# Reading a minibinder interface on MsrA

A lone histidine stood out among the leucines and prolines of this binding site on Acinetobacter baumannii peptide methionine sulfoxide reductase MsrA, an enzyme that repairs oxidized methionine. Facing it was a two-helix minibinder of 65 residues. All structures and outcomes here were predicted by a model, and none was measured.

Target sequence: MQQALFGGGCFWCVEAVFLQIRGVEKVTSGYAGGHTTHPTYEQVCQGDTQHAEVVLIDFDEQQVTYSQLLDVFFATHDPTTLNRQGNDIGTQYRSVIYYFNEEQKQAAEHTIQTLKDDDLDIVTELSPAPTFYPAEDYHQNYYEKNPSQGYCNFAIPPKLLKLHSKFQHLMKN

Starting binder: HMTMEQLISYLRFAMELYLRDLRSLRDSIERGDLSDRELEGYQEAFELYGDVFREIFRQMREAAQ

Co-folded model of the target and the binder:
């Protein structure tokens, strides 16, 4: 069992994607990379904490690899827009990879370089994992719990359709 | 370029998302809280599902030949 820590816009969207992946045992939405401790959603939304919205992914490396999770991550958000994801503007929505070890750092560097070689202007931050702060319980599994609410509910289906069209081999049964 | 098995799996998945969004839209209508922004969002989602279904059926017809 390993962990991965990614930010790619609204954590409800990122959470919904990774919950579909075989070998992902748990996805926890939260905050990381800023200067305040135990932040609330409201504090992070004010845009002055420097925390990113992130998901902490507990995965079975025998069922899915970190490199495969990276491929899903980059396919399901826009890694070319600094401090924004679509209409969500702010440092909390930045594309970020927080690595836990050298192997993860090297895998991320390789994936980023491959995308840059394909002429994508990748702005994703790559940094050592800081303290992760879980978001409030009502934010967890948000897409399933809130099928008729919120702007990001319109952003999630396109990501899930893309996931299924490109990564069927990684999806849960 | 998907196999028939992959197309059936994708179609099933897309149908489940479509039904979910239809229920979401119905619930917003019943609550009376459908804003202009939400209406635009549902319109875009409905168009996306239409595009996805058309492409799936197009590939299925080609695979059947």
């Amino acid at each position: 069992m390993q962990q991965a820590l990614f930010g790619g816009g609204c954590f409800w969207c990122v959470e919904a994607v990774f919950l579909q992946i075989r070998g992902v045992e748990k996805v926890t939405s939260g905050y990381a990379g800023g200067h305040t401790t135990h932040p609330t959603y409201e504090q992070v939304c004010q845009g002055d904490t420097q925390h990113a919205e992130v998901v902490l992914i507990d995965f079975d490396e025998q069922q899915v690899t970190y490199s495969q999770l990276l491929d899903v991550f980059f396919a399901t958000h826009d890694p070319t827009t600094l401090n924004r994801q679509g209409n969500d503007i702010g440092t909390q929505y930045r594309s970020v990879i927080y690595y836990f070890n050298e192997e993860q750092k090297q895998a991320a560097e390789h994936t980023i370089q491959t995308l840059k070689d394909d002429d994508l202007d990748i702005v994703t931050e790559l940094s050592p994992a800081p303290t992760f702060y879980p978001a409030e319980d009502y934010h967890q599994n948000y897409y399933e719990k809130n099928p008729s609410q919120g702007y990001c509910n319109f952003a999630i289906p396109p990501k899930l359709l893309k996931l299924h069209s490109k990564f069927q081999h990684l999806m849960k049964n | 370029h998907m196999t028939m098995e992959q197309l059936i799996s994708y179609l099933r998945f897309a149908m489940e998302l479509y039904l979910r969004d239809l229920r979401s839209l119905r619930d917003s209508i019943e609550r009376g809280d459908l804003s202009d922004r939400e209406l635009e969002g549902y319109q875009e989602a409905f168009e996306l599902y239409g595009d996805v279904f058309r492409e799936i059926f197009r590939q299925m017809r080609e695979a059947a030949q």

Each round changed the incumbent, meaning the best design so far. Residues numbered above 65 are the target's, and the rest are the binder's unless marked otherwise.

## Round 1

The replacements were S to A at position 24, Q to E at position 43 and A to V at position 63. Only S24 had steadily touched the target, hydrogen bonding to the P147 backbone and resting against S148.

Summary for this trio: a predicted improvement, and it became the incumbent. A24 lay against S148 and N153, while E43 and V63 stayed off the target. A methyl group may have suited this spot, though its effect was not isolated.

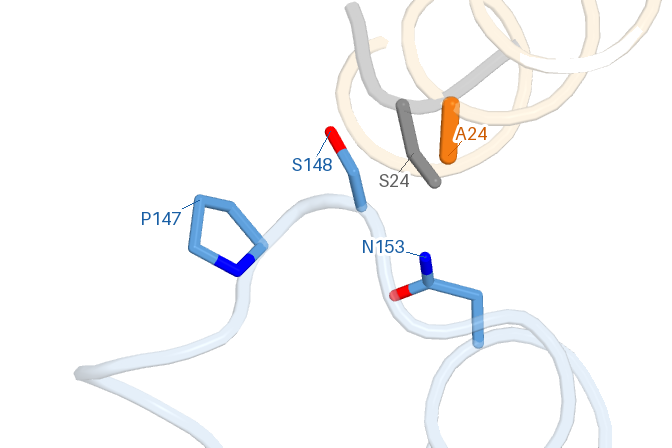
S to A at position 24, with the old side chain gray, the new one orange, and target P147, S148 and N153 blue. The close-ups each come from a single predicted structure, whose polar contacts are dashed; the text counts only contacts that most of the models share.

## Round 2

Next came Q to T at position 6, F to H at position 13 and Y to H at position 42. Q6 had touched Q168, F13 had nestled against L160, H164 and M171, and Y42 had met N153.

Think of these as a large downgrade to predicted binding. The binder could not be placed reliably. Histidine was plausibly too polar to replace F13 beside leucine and methionine.

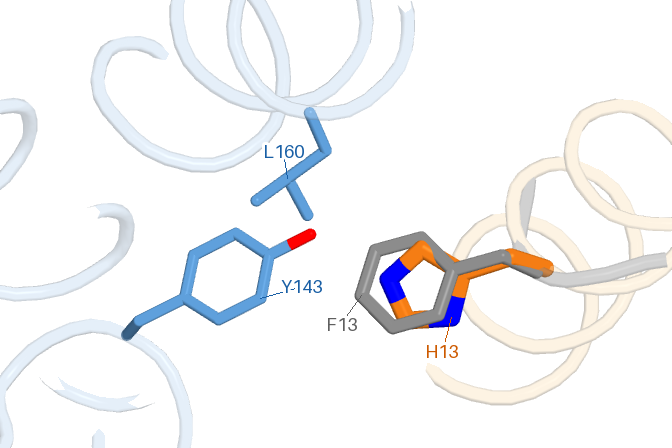
F to H at position 13 near target Y143 and L160, with the old binder overlaid on the new pose.

## Round 3

This round combined F to W at position 13, R to V at position 20 and V to L at position 52. F13 had occupied its patch around L160, R20 had hydrogen bonded to Y143 and N153, and V52 had touched L161.

The resulting binder was predicted to be far looser than the incumbent. No trustworthy pose emerged. Tryptophan may have been too bulky, and valine could not supply arginine's reach or hydrogen bonds.

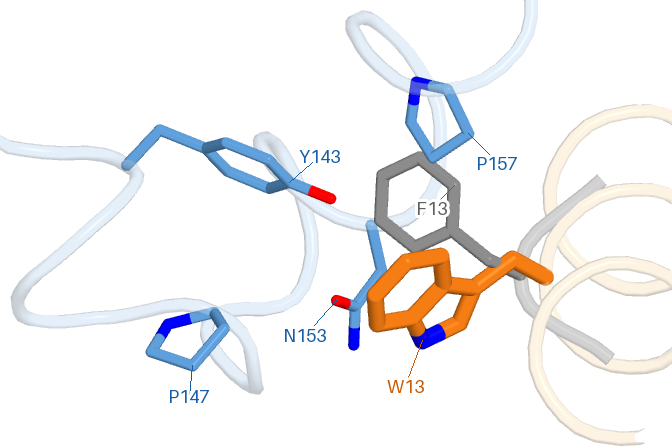
F to W at position 13, old binder overlaid on the new pose, with target Y143, P147, N153 and P157.

## Round 4

The changes were E to K at position 16, D to M at position 21, G to Q at position 41 and A to Q at position 45. E16 had lacked a steady partner, D21 had touched N153, and A45 had rested on F154, which G41 only grazed.

Summary for the set: a neutral change in the prediction, so the incumbent stayed. Both glutamines met F154, with Q45 hydrogen bonding to its backbone. However, position 21 left N153 and E38 left F154, so gains and losses perhaps cancelled.

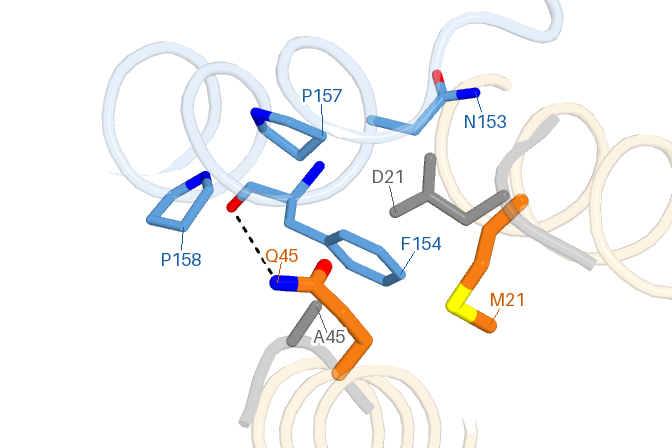
A to Q at position 45 and D to M at position 21, with target N153, F154, P157 and P158.

## Round 5

Here R to Y at position 20 joined D to T at position 21, E to V at position 38 and Y to W at position 49. R20 had engaged Y143, P147 and N153, while the others had touched N153, F154 and L161, respectively.

Think of this combination as a major downgrade to modelled binding. Its placement was uncertain. As in round 3, losing R20 was a reasonable suspect, but not the only one.

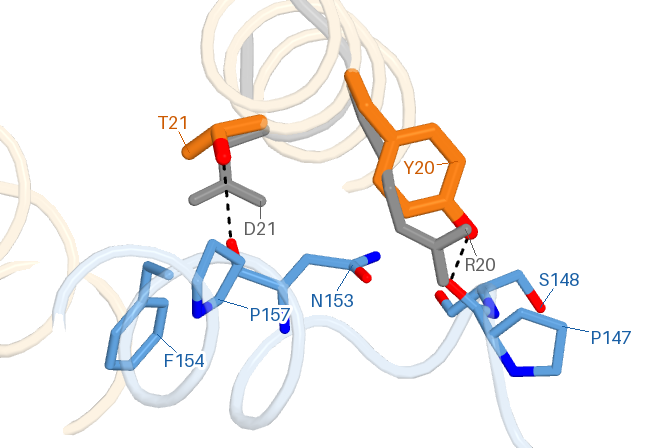
R to Y at position 20 and D to T at position 21, old binder overlaid on the new pose, near target P147, N153 and F154.

## Round 6

The replacements were D to Y at position 21, A to S at position 24 and R to H at position 31. D21 and A24 had shared N153, and A24 had also met S148, which R31 brushed.

The resulting binder was predicted to be about as tight as the incumbent, which stayed. S24 hydrogen bonded to N153, Y21 skimmed it, and R37 gained a salt bridge with D88, but R20 lost a hydrogen bond to Y143. Serine at position 24 seemed tolerable in this company.

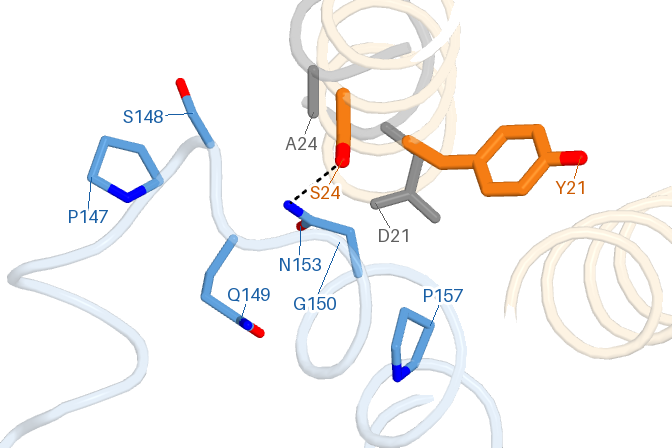
A to S at position 24 and D to Y at position 21, near target S148, N153 and P157.

## Round 7

This variant carried Q to N at position 6, A to N at position 24 and E to M at position 38. Q6 had contacted Q168, A24 both S148 and N153, and E38 the F154 side of the site.

Summary for these replacements: a large predicted setback. N24 hydrogen bonded to the P147 and S148 backbones, and N6 to Q168, while M38 hardly reached F154 and D21 left N153. The contacts did not explain so large a drop.

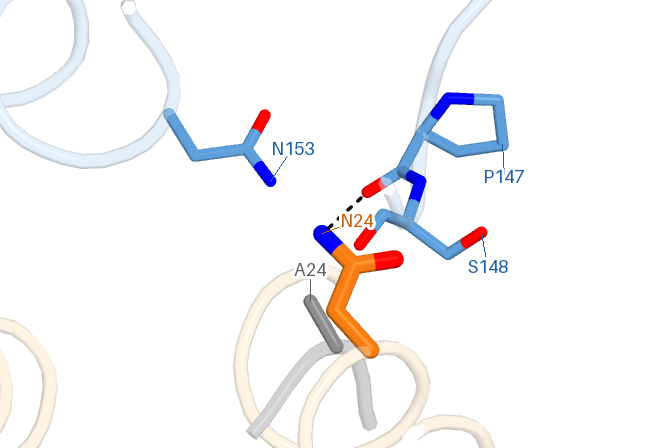
A to N at position 24, with target P147, S148 and N153.

## Round 8

The set was M to N at position 2, S to T at position 9, D to H at position 21 and G to M at position 41. M2 had rested on S165 and D21 on N153. S9 had grazed H164 and Q168, as G41 had F154.

Think of it as a steep downgrade to expected binding. H21 and M41 both reached F154, but Q6 lost Q168, Y10 lost S165 and F13 lost M171. Gains at one end of the interface may have come at the other's expense.

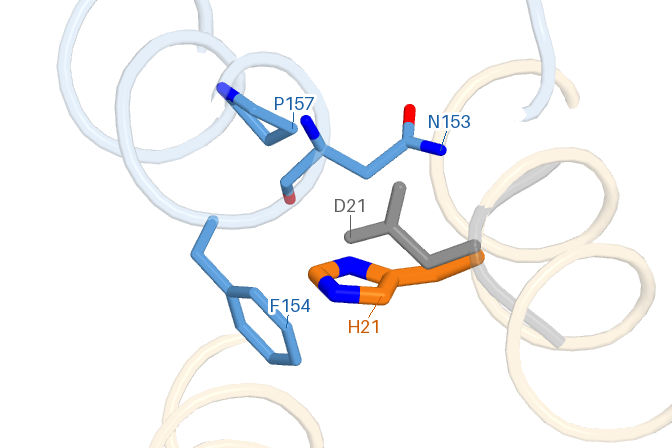
D to H at position 21, with target N153, F154 and P157.

## Round 9

Next were F to T at position 13, Y to L at position 42 and A to N at position 45. F13 had covered L160, H164 and M171, with Y42 against N153 and A45 against F154.

This binder was computed to be looser than the incumbent. L42 met F154, and N45 hydrogen bonded to its backbone. T13 bonded to H164 but reached neither L160 nor M171, which was probably a poor exchange for hydrophobic burial.

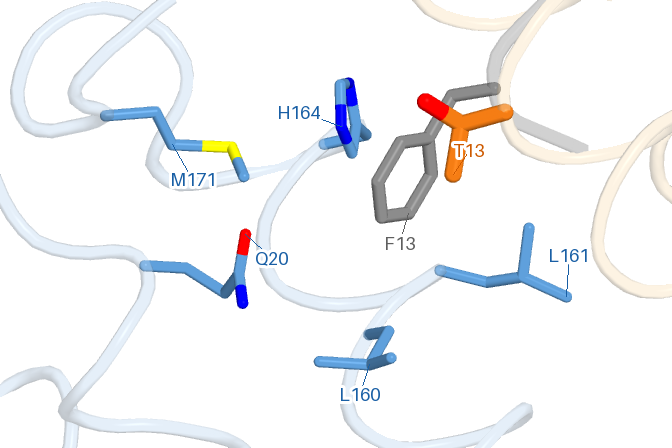
F to T at position 13, near target L160, L161, H164 and M171.

## Round 10

The changes were D to M at position 21, D to E at position 27, G to Q at position 41 and A to M at position 45. D21 had touched N153 and A45 had touched F154, while D27 and G41 had only brushed S148 and F154, respectively.

Summary for this group: an improvement in predicted binding, and all four were carried forward. M45 stretched across F154, P157 and P158, E27 hydrogen bonded to S148, and Q41 leaned on F154. Neutral round 4 had also included M21 and Q41, so the likelier contributors were methionine's nonpolar reach at position 45 and glutamate's extra length at position 27.

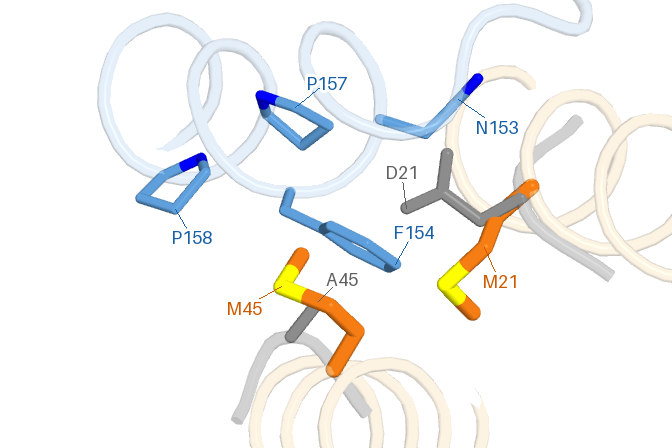
A to M at position 45 and D to M at position 21, with target N153, F154, P157 and P158.

## Round 11

This round tried Y to H at position 10, L to R at position 17, R to Y at position 23 and Q to L at position 41. Y10 had lain on L161, H164 and S165, and L17 on P157, L160 and L161. R23 had skimmed P147 and S148, and Q41 had met F154.

Think of these as a severe downgrade to predicted binding. The model found no dependable pose. Putting charged arginine into L17's hydrophobic seat was a likely cause.

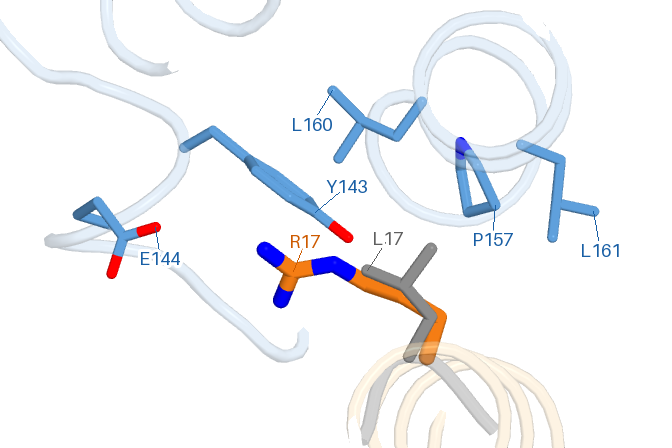
L to R at position 17, near target P157, L160 and L161.

## Round 12

Here S to Y at position 9 came with Y to H at position 10, F to Y at position 13 and R to S at position 23. Y10 and F13 had both pressed against H164, whereas S9 and R23 had made only glancing contacts.

The resulting binder was expected to be much looser than the incumbent. The pose shifted, with Y9 and H10 reaching N173, Y13 leaving H164 and touching target Q20, and L17 losing L161. The new polar contacts apparently could not replace the original packing.

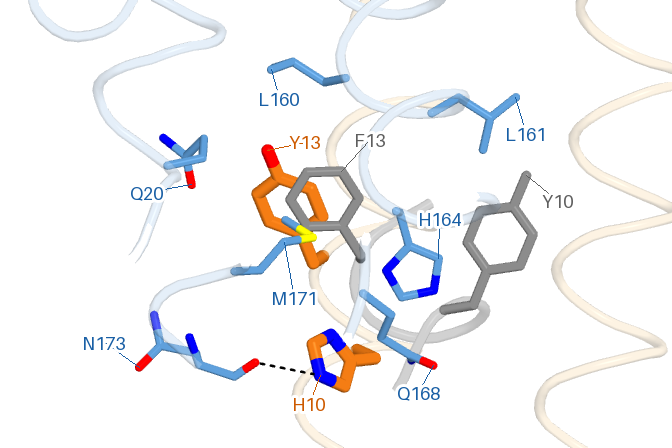
F to Y at position 13 and Y to H at position 10, near target L160, H164, M171 and N173.

## Round 13

The replacements were Y to H at position 10, F to H at position 13, Y to F at position 42 and Y to S at position 49. Y10 and F13 had together covered L160, L161 and H164, with Y42 on F154 and Y49 on L161.

Summary for the four: a predicted setback. The binder moved, F42 nearly lost F154, and S49 kept L161. Both histidines met H164 but neither packed against the leucines, suggesting that these rings were too polar.

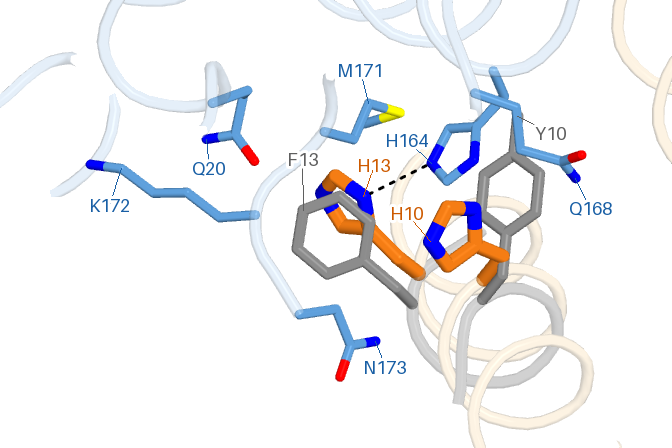
Y to H at position 10 and F to H at position 13, old binder overlaid on the new pose, near target H164, Q168 and M171.

## Round 14

Next came M to Q at position 2, Y to R at position 10 and Y to F at position 42. M2 had grazed S165 and Q168, Y10 had spanned L161, H164 and S165, and Y42 had touched F154.

Think of this trio as a sharp downgrade to computed binding. With no reliable pose, the cause was uncertain, but flexible, charged arginine probably substituted poorly for Y10's ring.

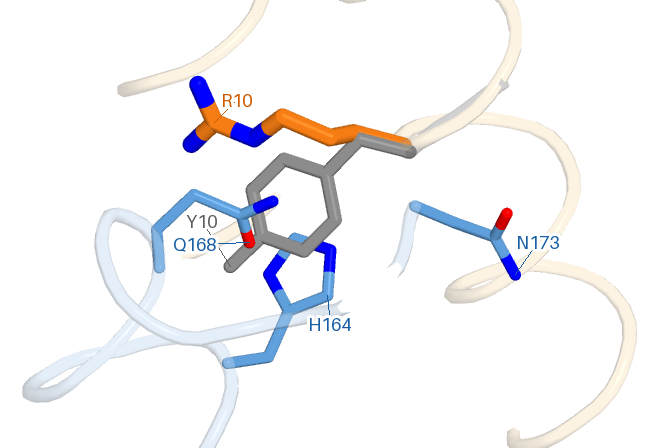
Y to R at position 10, old binder overlaid on the new pose, with target H164, Q168 and N173.

## Round 15

This variant had F to Q at position 13, A to S at position 24, E to H at position 27 and M to I at position 45. F13 had held its usual patch, A24 and E27 had met S148, and M45 had covered F154 and the neighboring prolines.

The binder was modelled as far looser than the incumbent. S24 and H27 still reached S148, but Q13 kept only H164, and both I45 and L17 were off P157. Reduced hydrophobic coverage was a plausible reason.

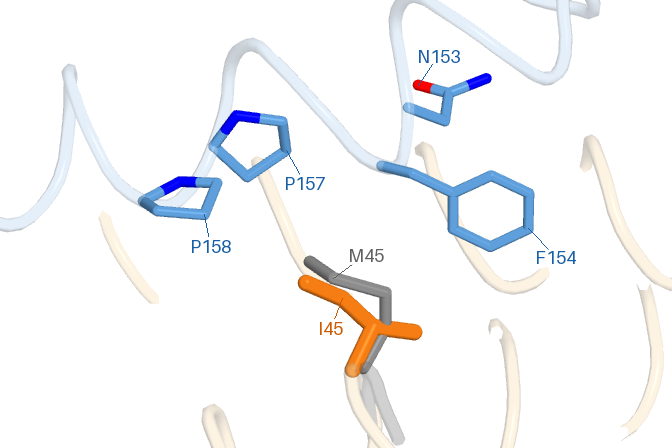
M to I at position 45, with target N153, F154, P157 and P158.

## Round 16

The changes were S to H at position 9, Y to E at position 10 and M to I at position 45. S9 had brushed H164 and Q168, Y10 had sat on L161, H164 and S165, and M45 on F154, P157 and P158.

Summary for these: a large setback in the prediction. No convincing pose was found. A carboxylate beside L161 would likely be costly to bury, though isoleucine may also have contributed.

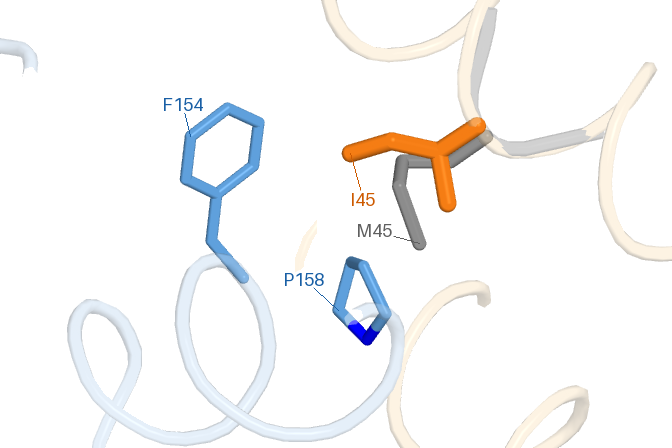
M to I at position 45, old binder overlaid on the new pose, with target F154 and P158.

## Round 17

This round combined L to A at position 19, S to A at position 28 and L to F at position 48. Only L48 had a steady partner, P158.

Think of the set as an upgrade to predicted binding, and it became the incumbent. F48 bridged P158 and L161, and F13 also gained L161, while Y49 and V52 lost their packing there. The larger ring probably filled this space better, although the alanines may have helped the binder's own helix.

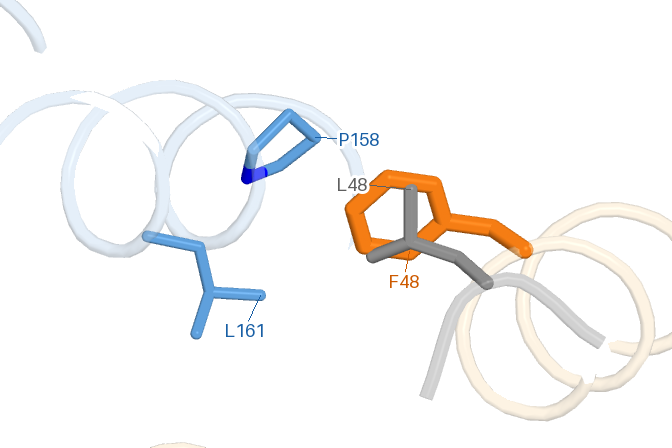
L to F at position 48, with target P158 and L161.

## Round 18

The replacements were F to N at position 13, M to L at position 21 and Y to F at position 49. F13 had contacted L160, L161, H164 and M171, M21 had met N153, and Y49 had skimmed P157 and L161.

The resulting binder was predicted to be looser than the incumbent. L21 added F154 and F49 settled onto P157 and L161, but N13 kept only H164, with a hydrogen bond. Losing the ring likely outweighed those gains.

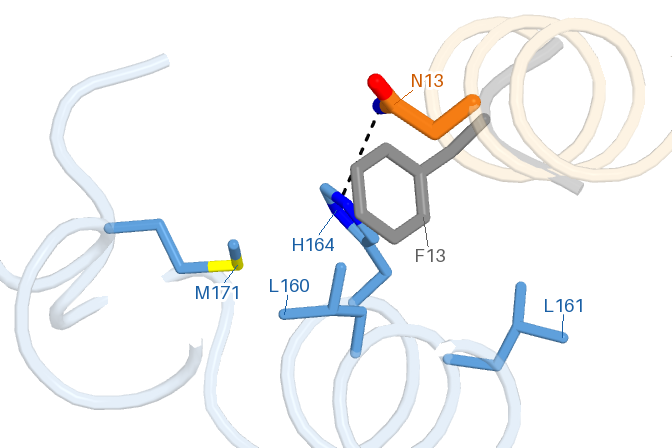
F to N at position 13, with target L160, L161, H164 and M171.

## The design and its lessons

The best design came from round 17 and also carried the replacements of rounds 1 and 10. It was predicted to be far better than the start, with a confidently modelled interface.

Final binder: HMTMEQLISYLRFAMELYARMLRALREAIERGDLSDRELEQYEEMFEFYGDVFREIFRQMREVAQ

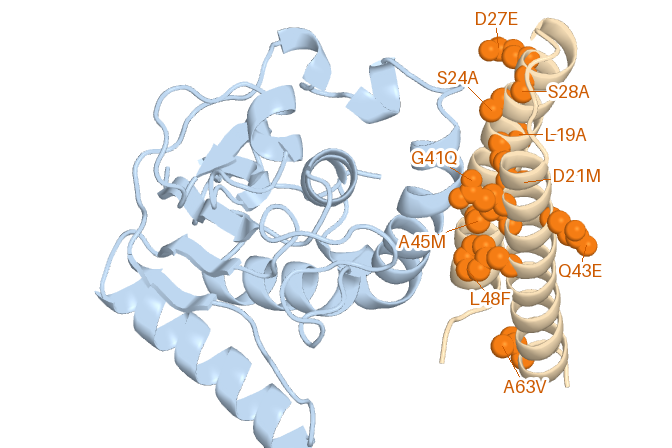
The final complex, with the target pale blue, the binder pale orange and side chains that differ from the start as orange spheres.

The predictions favored a hydrophobic core on the binder's first helix: tyrosine at position 10, phenylalanine at 13 and leucine at 17, together covering P157, L160, L161, H164 and M171. Further along, they favored arginine at 20 reaching the Y143 backbone, a small residue at 24 and glutamate at 27 bonding to S148. On the second helix, Q41 and Y42 met F154, and the preferred designs had a long nonpolar chain at 45 and an aromatic ring at 48 over P158.

Replacements always came in groups, so these assignments remain inferences. Still, every variant that replaced Y10, F13, L17 or R20 fared worse. The predictions argued against putting charge or small polar groups into the hydrophobic core, even where they gained a hydrogen bond to H164.